How can a small protein grip a surface that mixes greasy helix faces, an exposed strand and scattered charges? It has to cover hydrophobic side chains while finding partners for the polar groups it buries. The target here is a beta-aryl ether cleaving enzyme, a lignin degradation protein from Hyphomicrobiales, and the binder is a 68-residue minibinder.

Target sequence: MPVLDDDGRLIPDSFAIALYLEEAYPERPSLFNGEGGKALSRMVEGYSQMIVHPAIMRIALLDIHAILDEGDKAYFRQSREARLGKSFDVIAAGSEAEKAAFGAKLEPLRHMLKFQPFIGGETPLFADYIVFGALQWLRVCAGLAMLAADDPVIAWFERCLDLHESRGRTVTAA

Starting binder: DDDDLYLLLIMIITFSGLFDLTERVHLIPFPIPDGGRLRPLRVYFVNDDVVDDVDEDSLRRLVAAARR

In silico complex, binder last:
């Protein structure tokens, strides 16, 4: 989890940090556009944590393992075997099936994109960053070739990569 | 610009693949604009497996160790 240190004030958890920043820096762009956005962003967090991120972990298990130094490889293997209740090799053998199933897990996001360019509407909100952070990790570790090139999710993801002078795009990808 | 720097902080804290790959704490200094100056924020990436409790005292000990 991230922990923000703002002048000795420690705020753990990305969502709690966003809530803190919204109140502490009201002159900055809103992350939620009010209480309705805060409330609905919890649903997006649940979708990312329970559906999107676990699928990405099963897809990219070997790719992540390959980029870790030797000390971290042992921890990563042990922690994922304990967390998923399967051997590392069994999990890794399922990655092609997880790639094939991944597009369908993005249907809620694809549905929303029929109506607006971001989860936040015309511009991104914190909820866009929640899902983008998961897909950026997939891009970095394994690439996005399991999604069709004309998938609206790819177009949305490209918009997110190009935010803030394309800073997300500067990260090297697989 | 100042708003882009602020929103880059959001992008960093939501990069969800970083927080549990290792047992190590990672520190990223991230200055943000505040009143015409840069406020020196810090972001620590902490693995939940190495924190016994998510309470202020446990986090302060972990952060102090990471800064050394």
């Amino acid at each position: 989890m991230p922990v923000l240190d703002d002048d000795g004030r420690l705020i753990p958890d990305s969502f709690a940090i966003a809530l803190y920043l919204e109140e502490a820096y009201p002159e900055r762009p809103s992350l939620f556009n009010g209480e309705g956005g805060k409330a609905l962003s919890r649903m997006v967090e649940g979708y990312s944590q329970m559906i999107v991120h676990p699928a990405i972990m099963r897809i990219a298990l070997l790719d992540i393992h390959a980029i870790l130094d030797e000390g971290d490889k042992a921890y990563f293997r042990q922690s994922r075997e304990a967390r998923l209740g399967k051997s590392f090799d069994v999990i890794a053998a399922g990655s092609e099936a997880e790639k094939a199933a991944f597009g369908a897990k993005l249907e809620p996001l694809r549905h929303m994109l029929k109506f607006q360019p971001f989860i936040g509407g015309e511009t991104p909100l914190f909820a866009d960053y929640i899902v983008f952070g998961a897909l950026q990790w997939l891009r970095v570790c394994a690439g996005l070739a399991m999604l069709a090139a004309d998938d609206p999710v790819i177009a949305w993801f490209e918009r997110c990569l190009d935010l803030h002078e394309s800073r997300g795009r500067t990260v090297t990808a697989a | 610009d100042d708003d882009d720097l602020y929103l880059l902080l959001i992008m960093i804290i939501t990069f969800s693949g970083l927080f549990d790959l290792t047992e190590r704490v990672h520190l990223i200094p991230f200055p943000i604009p505040d009143g015409g100056r840069l406020r020196p924020l810090r972001v620590y990436f902490v693995n939940d497996d190495v924190v016994d409790d998510v309470d202020e005292d446990s986090l302060r000990r972990l952060v102090a160790a990471a800064r050394r």

All structures and binding outcomes here are predictions from modeled interfaces, not measurements. Each design is compared with the incumbent, the best so far, and mutations are always in the binder.

## Asparagine in a loop

What does L41→N do to a loop leucine that rests on the target's L4 and D6? Predicted affinity falls. The asparagine hydrogen-bonds to target D6 and the backbone of D7 but leaves L4, and these bonds probably do not repay the lost hydrophobic contact.

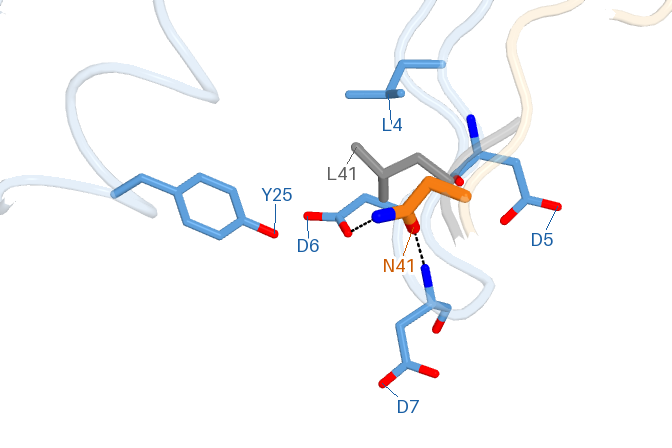
L41→N beside target L4, D6 and D7, with the old side chain gray, the new one orange and target residues blue. Here and below, any dashes link polar atoms that lie close in one sampled model; the description keeps to bonds found in a majority of the models.

## Isoleucine on the first helix

Binder T14 lies against target F126 and Y129 and hydrogen-bonds to the Y129 backbone. How does T14→I fare? It is predicted to bind more weakly. Isoleucine has no hydroxyl to offer and touches target Q136 instead, while the helix's first residues trade partners. Losing the threonine's contacts may be the cost.

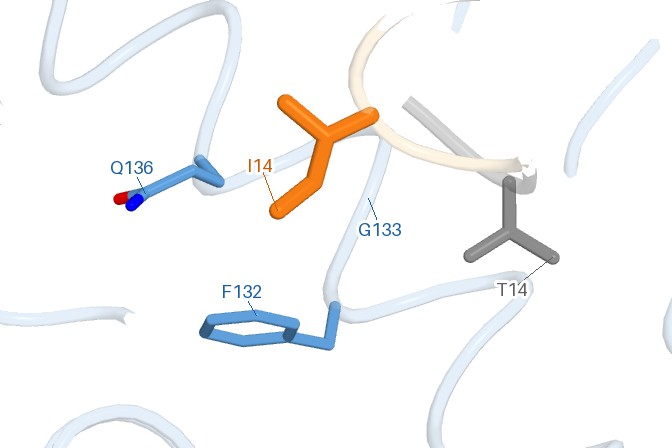
T14→I near target F132, G133 and Q136, with the old binder laid onto the new pose.

## Removing a charge

What happens when R24→Q replaces a loop arginine that forms salt bridges with target D69 and D72? Predicted binding is essentially unchanged, and the incumbent stays. Glutamine finds no lasting partner, so the bridges seem to add little, perhaps because water competes for those charges.

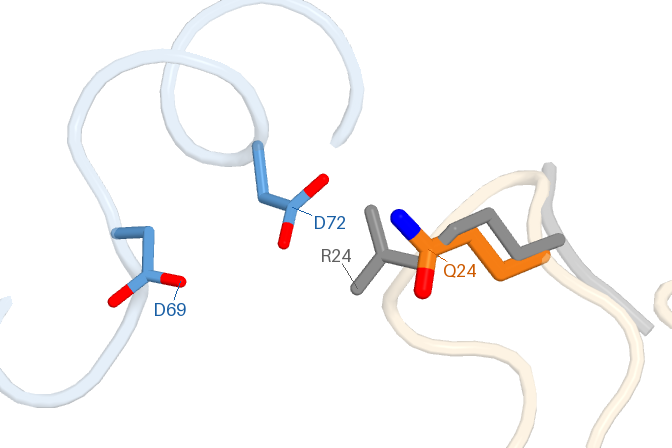
R24→Q with target D69 and D72.

## Aspartate for proline

Binder P33, in a strand, only grazes target R28. What comes of P33→D? The design is expected to be a weaker binder. Position 33 gains a backbone hydrogen bond to R28, but no salt bridge, while the binder's D4 and L8 leave target H164. The local contacts do not explain the decline.

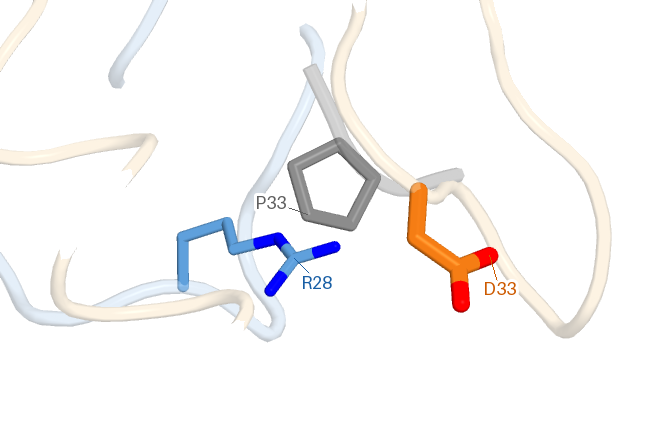
P33→D with target R28.

## Two aromatics and an arginine

In the first helix, binder L18 touches target W137 and F19 touches M1, while strand residue R39 bonds to target D6 and Y25. What if L18→F, F19→R and R39→Y come together? Predicted affinity falls sharply. The model cannot place the binder reliably, so there are no new contacts to read and no single mutation to blame.

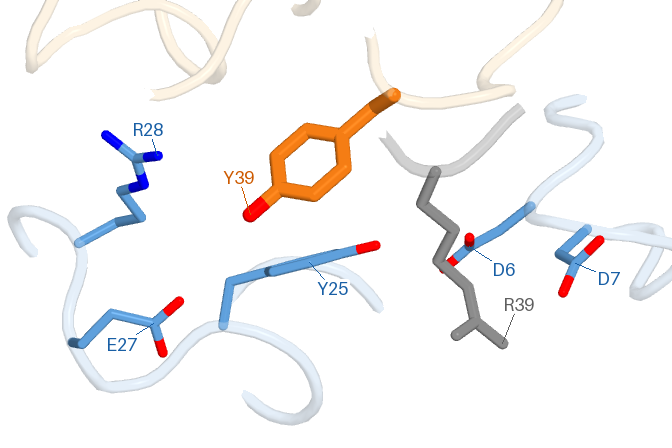
R39→Y with target D6, Y25 and E27.

## A larger ring

Binder Y6 nestles among target L21, Y25, R28 and P29, hydrogen-bonding to the L21 backbone. How does Y6→W compare? Predicted binding is reduced. Tryptophan keeps most of those neighbors but loses P29 and the hydrogen bond, and the binder's L7, L8 and L9 each shed a contact. The bulkier ring may seat the helix less snugly.

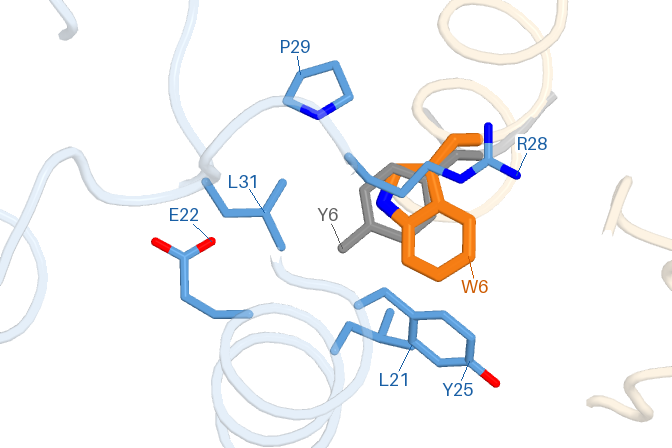
Y6→W among target L21, Y25, R28 and P29.

## Changes on both helices

Binder I13 touches target P2 and I17, binder L21 sits among I64, L68, F76 and W137, and binder L59 meets P12. What follows from I13→L, L21→E and L59→I? The design is predicted to bind more weakly. The pose shifts, taking L13 to target F126, Y129 and I130, and I59 adds V3. Binder E21 pairs with target R80 but leaves W137. A carboxylate in this greasy pocket is a plausible liability, though it is not tested alone.

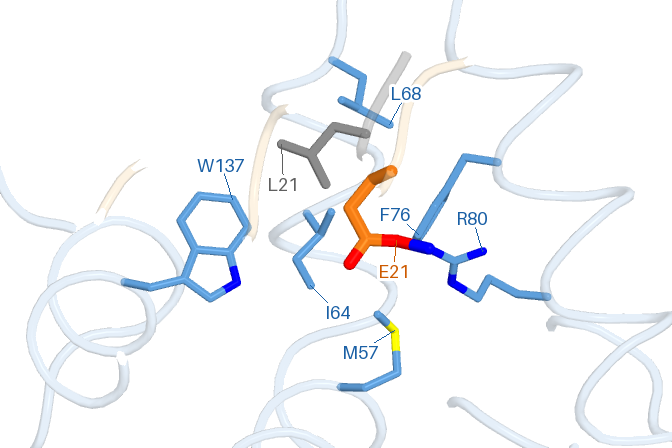
L21→E among target I64, L68, F76, R80 and W137.

## One helix and two strands

Binder F15 leans on target Q136 and W137, R39 bonds to D6 and Y25, and R42 pairs its backbone with D5. Where do F15→Y, R39→S and R42→L lead? Predicted affinity falls steeply. Binder L42 keeps the backbone pairing, which needs no particular side chain, but Y15 only brushes target V171 and S39 scarcely reaches D7. Those lost contacts are the likeliest causes.

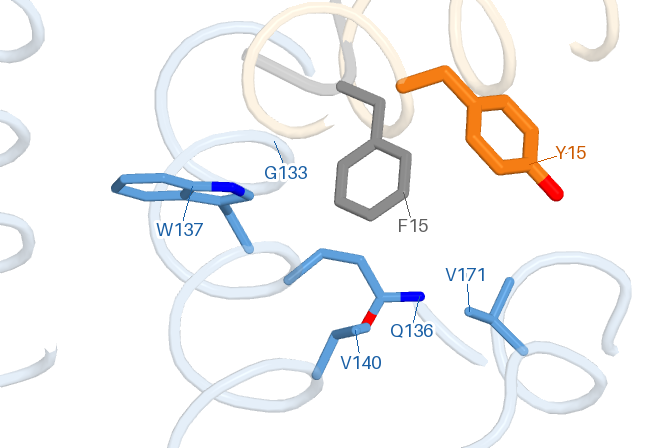
F15→Y near target Q136, W137 and V171.

## Reversing a charge

What does E23→K do to a loop glutamate lying against target Y75? Predicted binding stays about level, so the mutation is not kept. Lysine rests on the same ring, suggesting that this contact depends on the side chain's carbon stem more than its charge.

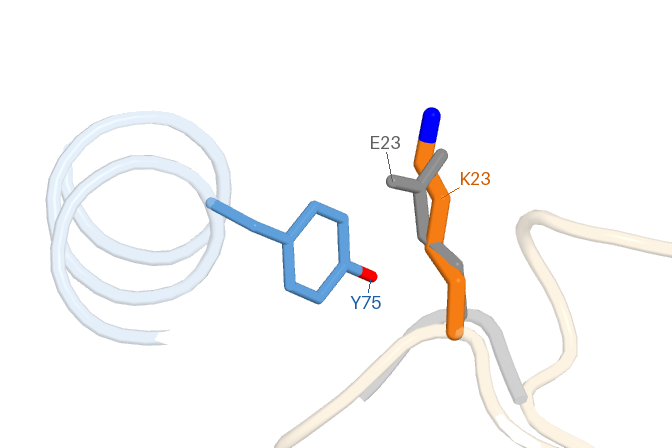
E23→K against target Y75.

## Histidine on a strand

Binder D34 touches target Y25 and sits near the similarly negative E27. How does D34→H turn out? Predicted affinity rises, and this design becomes the incumbent. Histidine keeps the Y25 contact and hydrogen-bonds to E27. Replacing repulsion with a bond probably explains the gain, which comes even as binder T22 leaves target D72.

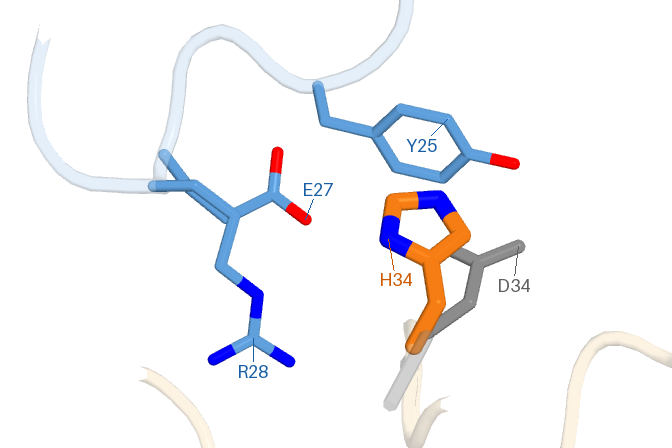
D34→H with target Y25 and E27.

## Two lysines and an isoleucine

Binder I10 is tucked against target L31, F126 and Y129, R24 pairs with D69 and D72, and R39 with D6 and Y25. What about I10→K, R24→I and R39→K? The design is expected to be a much weaker binder. In a shifted pose, K39 retains the arginine's bonds and I24 has no steady partner. Binder K10 lies on target Y129 and F132, bonding to the backbones of C160 and L163. Since losing R24 cost little earlier, burying lysine's charge is the main suspect.

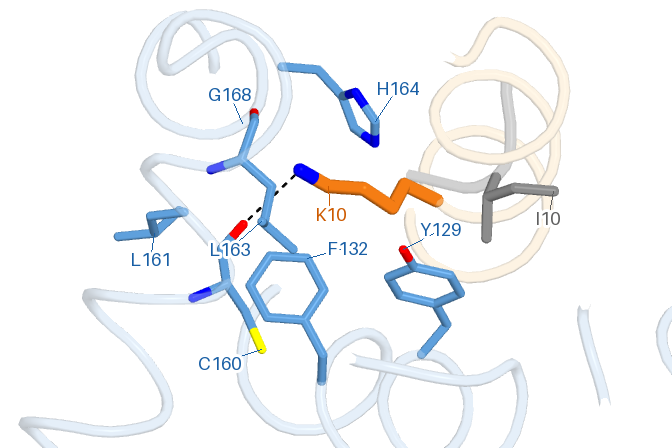
I10→K near target Y129, F132, C160 and L163, with the old binder laid onto the new pose.

## Replacing neighboring leucines

Binder L7 touches target P29 and H164, L8 touches H164 and R167, and E23 lies on Y75. What do L7→Y, L8→R and E23→F bring? Predicted binding is reduced. Binder Y7 trades P29 for target Y129, F23 stays on Y75, and R8 puts a positive charge beside target R167. That repulsion may contribute, as may binder D4's departure from H164.

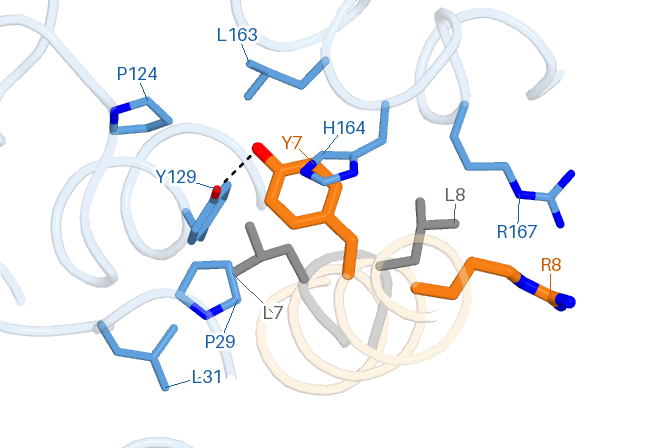
L7→Y and L8→R near target P29, Y129, H164 and R167.

## Along the first helix

Binder I10 contacts target L31, F126 and Y129, I13 contacts P2 and I17, and L21 occupies the pocket by W137. How do I10→F, I13→K and L21→M fare together? The design is predicted to bind more tightly and takes over as incumbent, carrying H34 with it.

The pose shifts. Binder F10 settles among target Y129, F132, C160, H164, R167 and G168. Binder K13 lays its stem along target F126, Y129 and I130 and hydrogen-bonds to S14, while M21 keeps I64, L68 and W137 and exchanges F76 for C141. Fuller packing is a likely explanation, but the credit belongs to the combination.

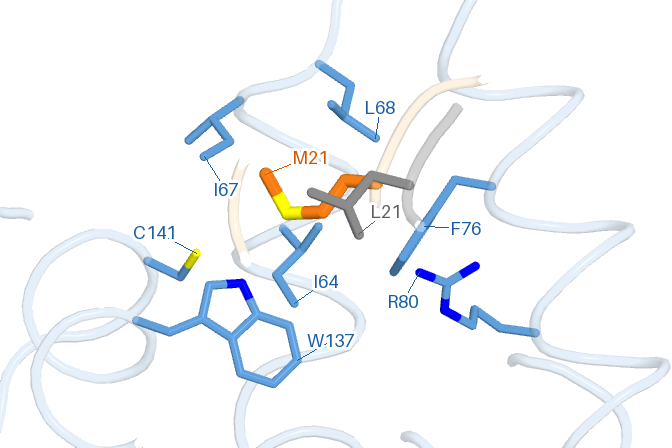
L21→M among target I64, L68, W137 and C141.

## Isoleucine, glutamate and asparagine

Binder L5 now touches target L21, Y25 and R28, L7 touches H164 and R167, and P33 makes a backbone hydrogen bond to R28. What is the effect of L5→I, L7→E and P33→N? Predicted affinity holds roughly steady, and the incumbent remains. All three keep their contacts, with I5 adding target L31 and E7 a salt bridge to R167. The additions may be minor or offset by other changes.

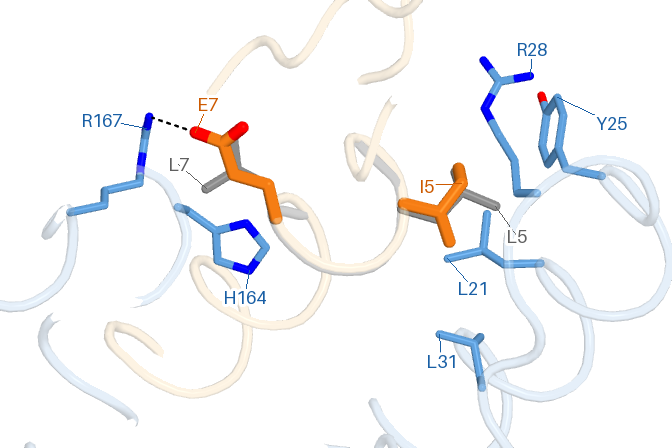
L5→I and L7→E with target L21, Y25, L31 and R167.

## Leucine, methionine and aspartate

Binder F10 occupies the site by target F132, I12 touches P2 and I17, and I32 rests on Y25. What results from F10→L, I12→M and I32→D? Predicted binding is greatly reduced, and no trustworthy pose emerges. Removing the ring or putting a charge near target E27 could each hurt, but their effects cannot be separated.

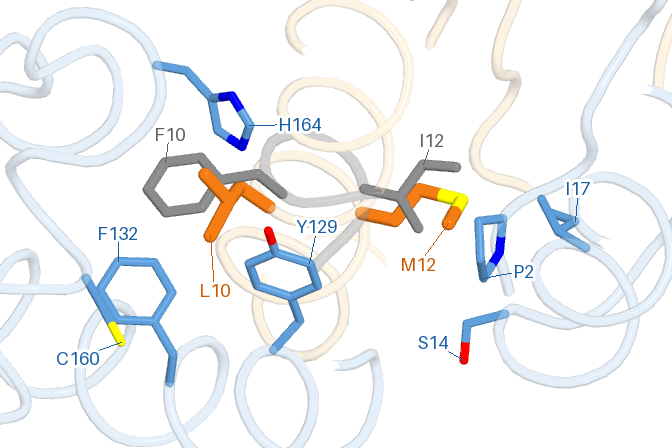
F10→L and I12→M near target P2, I17, Y129 and F132.

## What this target wants

The best design overall combines D34→H with I10→F, I13→K and L21→M. It has a confidently modeled interface and is predicted to bind much more tightly than the start.

Final binder: DDDDLYLLLFMIKTFSGLFDMTERVHLIPFPIPHGGRLRPLRVYFVNDDVVDDVDEDSLRRLVAAARR

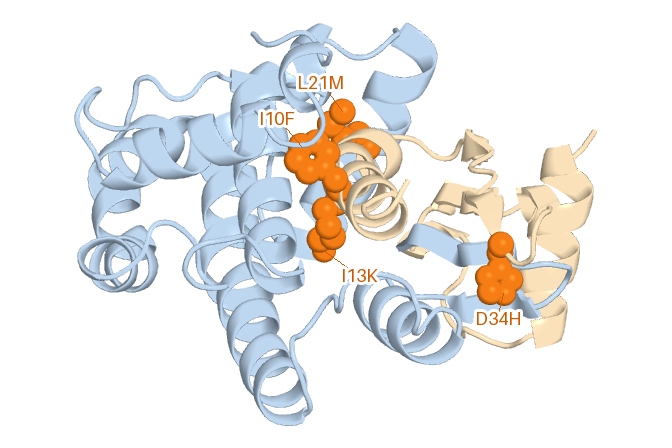
The final complex, with the target pale blue, the binder pale orange and side chains that differ from the start as orange spheres.

The predictions favor a largely hydrophobic first helix, with binder L5, Y6 and L9 covering the region around target L21 and L31. They favor, as a set, an aromatic ring at position 10, a long stem with a polar tip at 13 and a flexible nonpolar side chain at 21. Binder residues 42, 44 and 46 pair through their backbones with the target's opening strand, and a hydrophobic residue suits neighboring position 41.

Among polar contacts, the clearest preference is a hydrogen-bond partner for target E27 at position 34, in place of an acid. The final design also keeps binder D20 paired with target R80 and R83, and R39 with D6, though neither is tested alone. The charges at positions 23 and 24 appear to matter little.

The predictions disfavor tryptophan at 6, isoleucine at 14, aspartate at 33 and asparagine at 41, each tested in the original pose. Less certainly, they argue against burying charge at 10 or 21 and against setting a positive side chain next to target R167.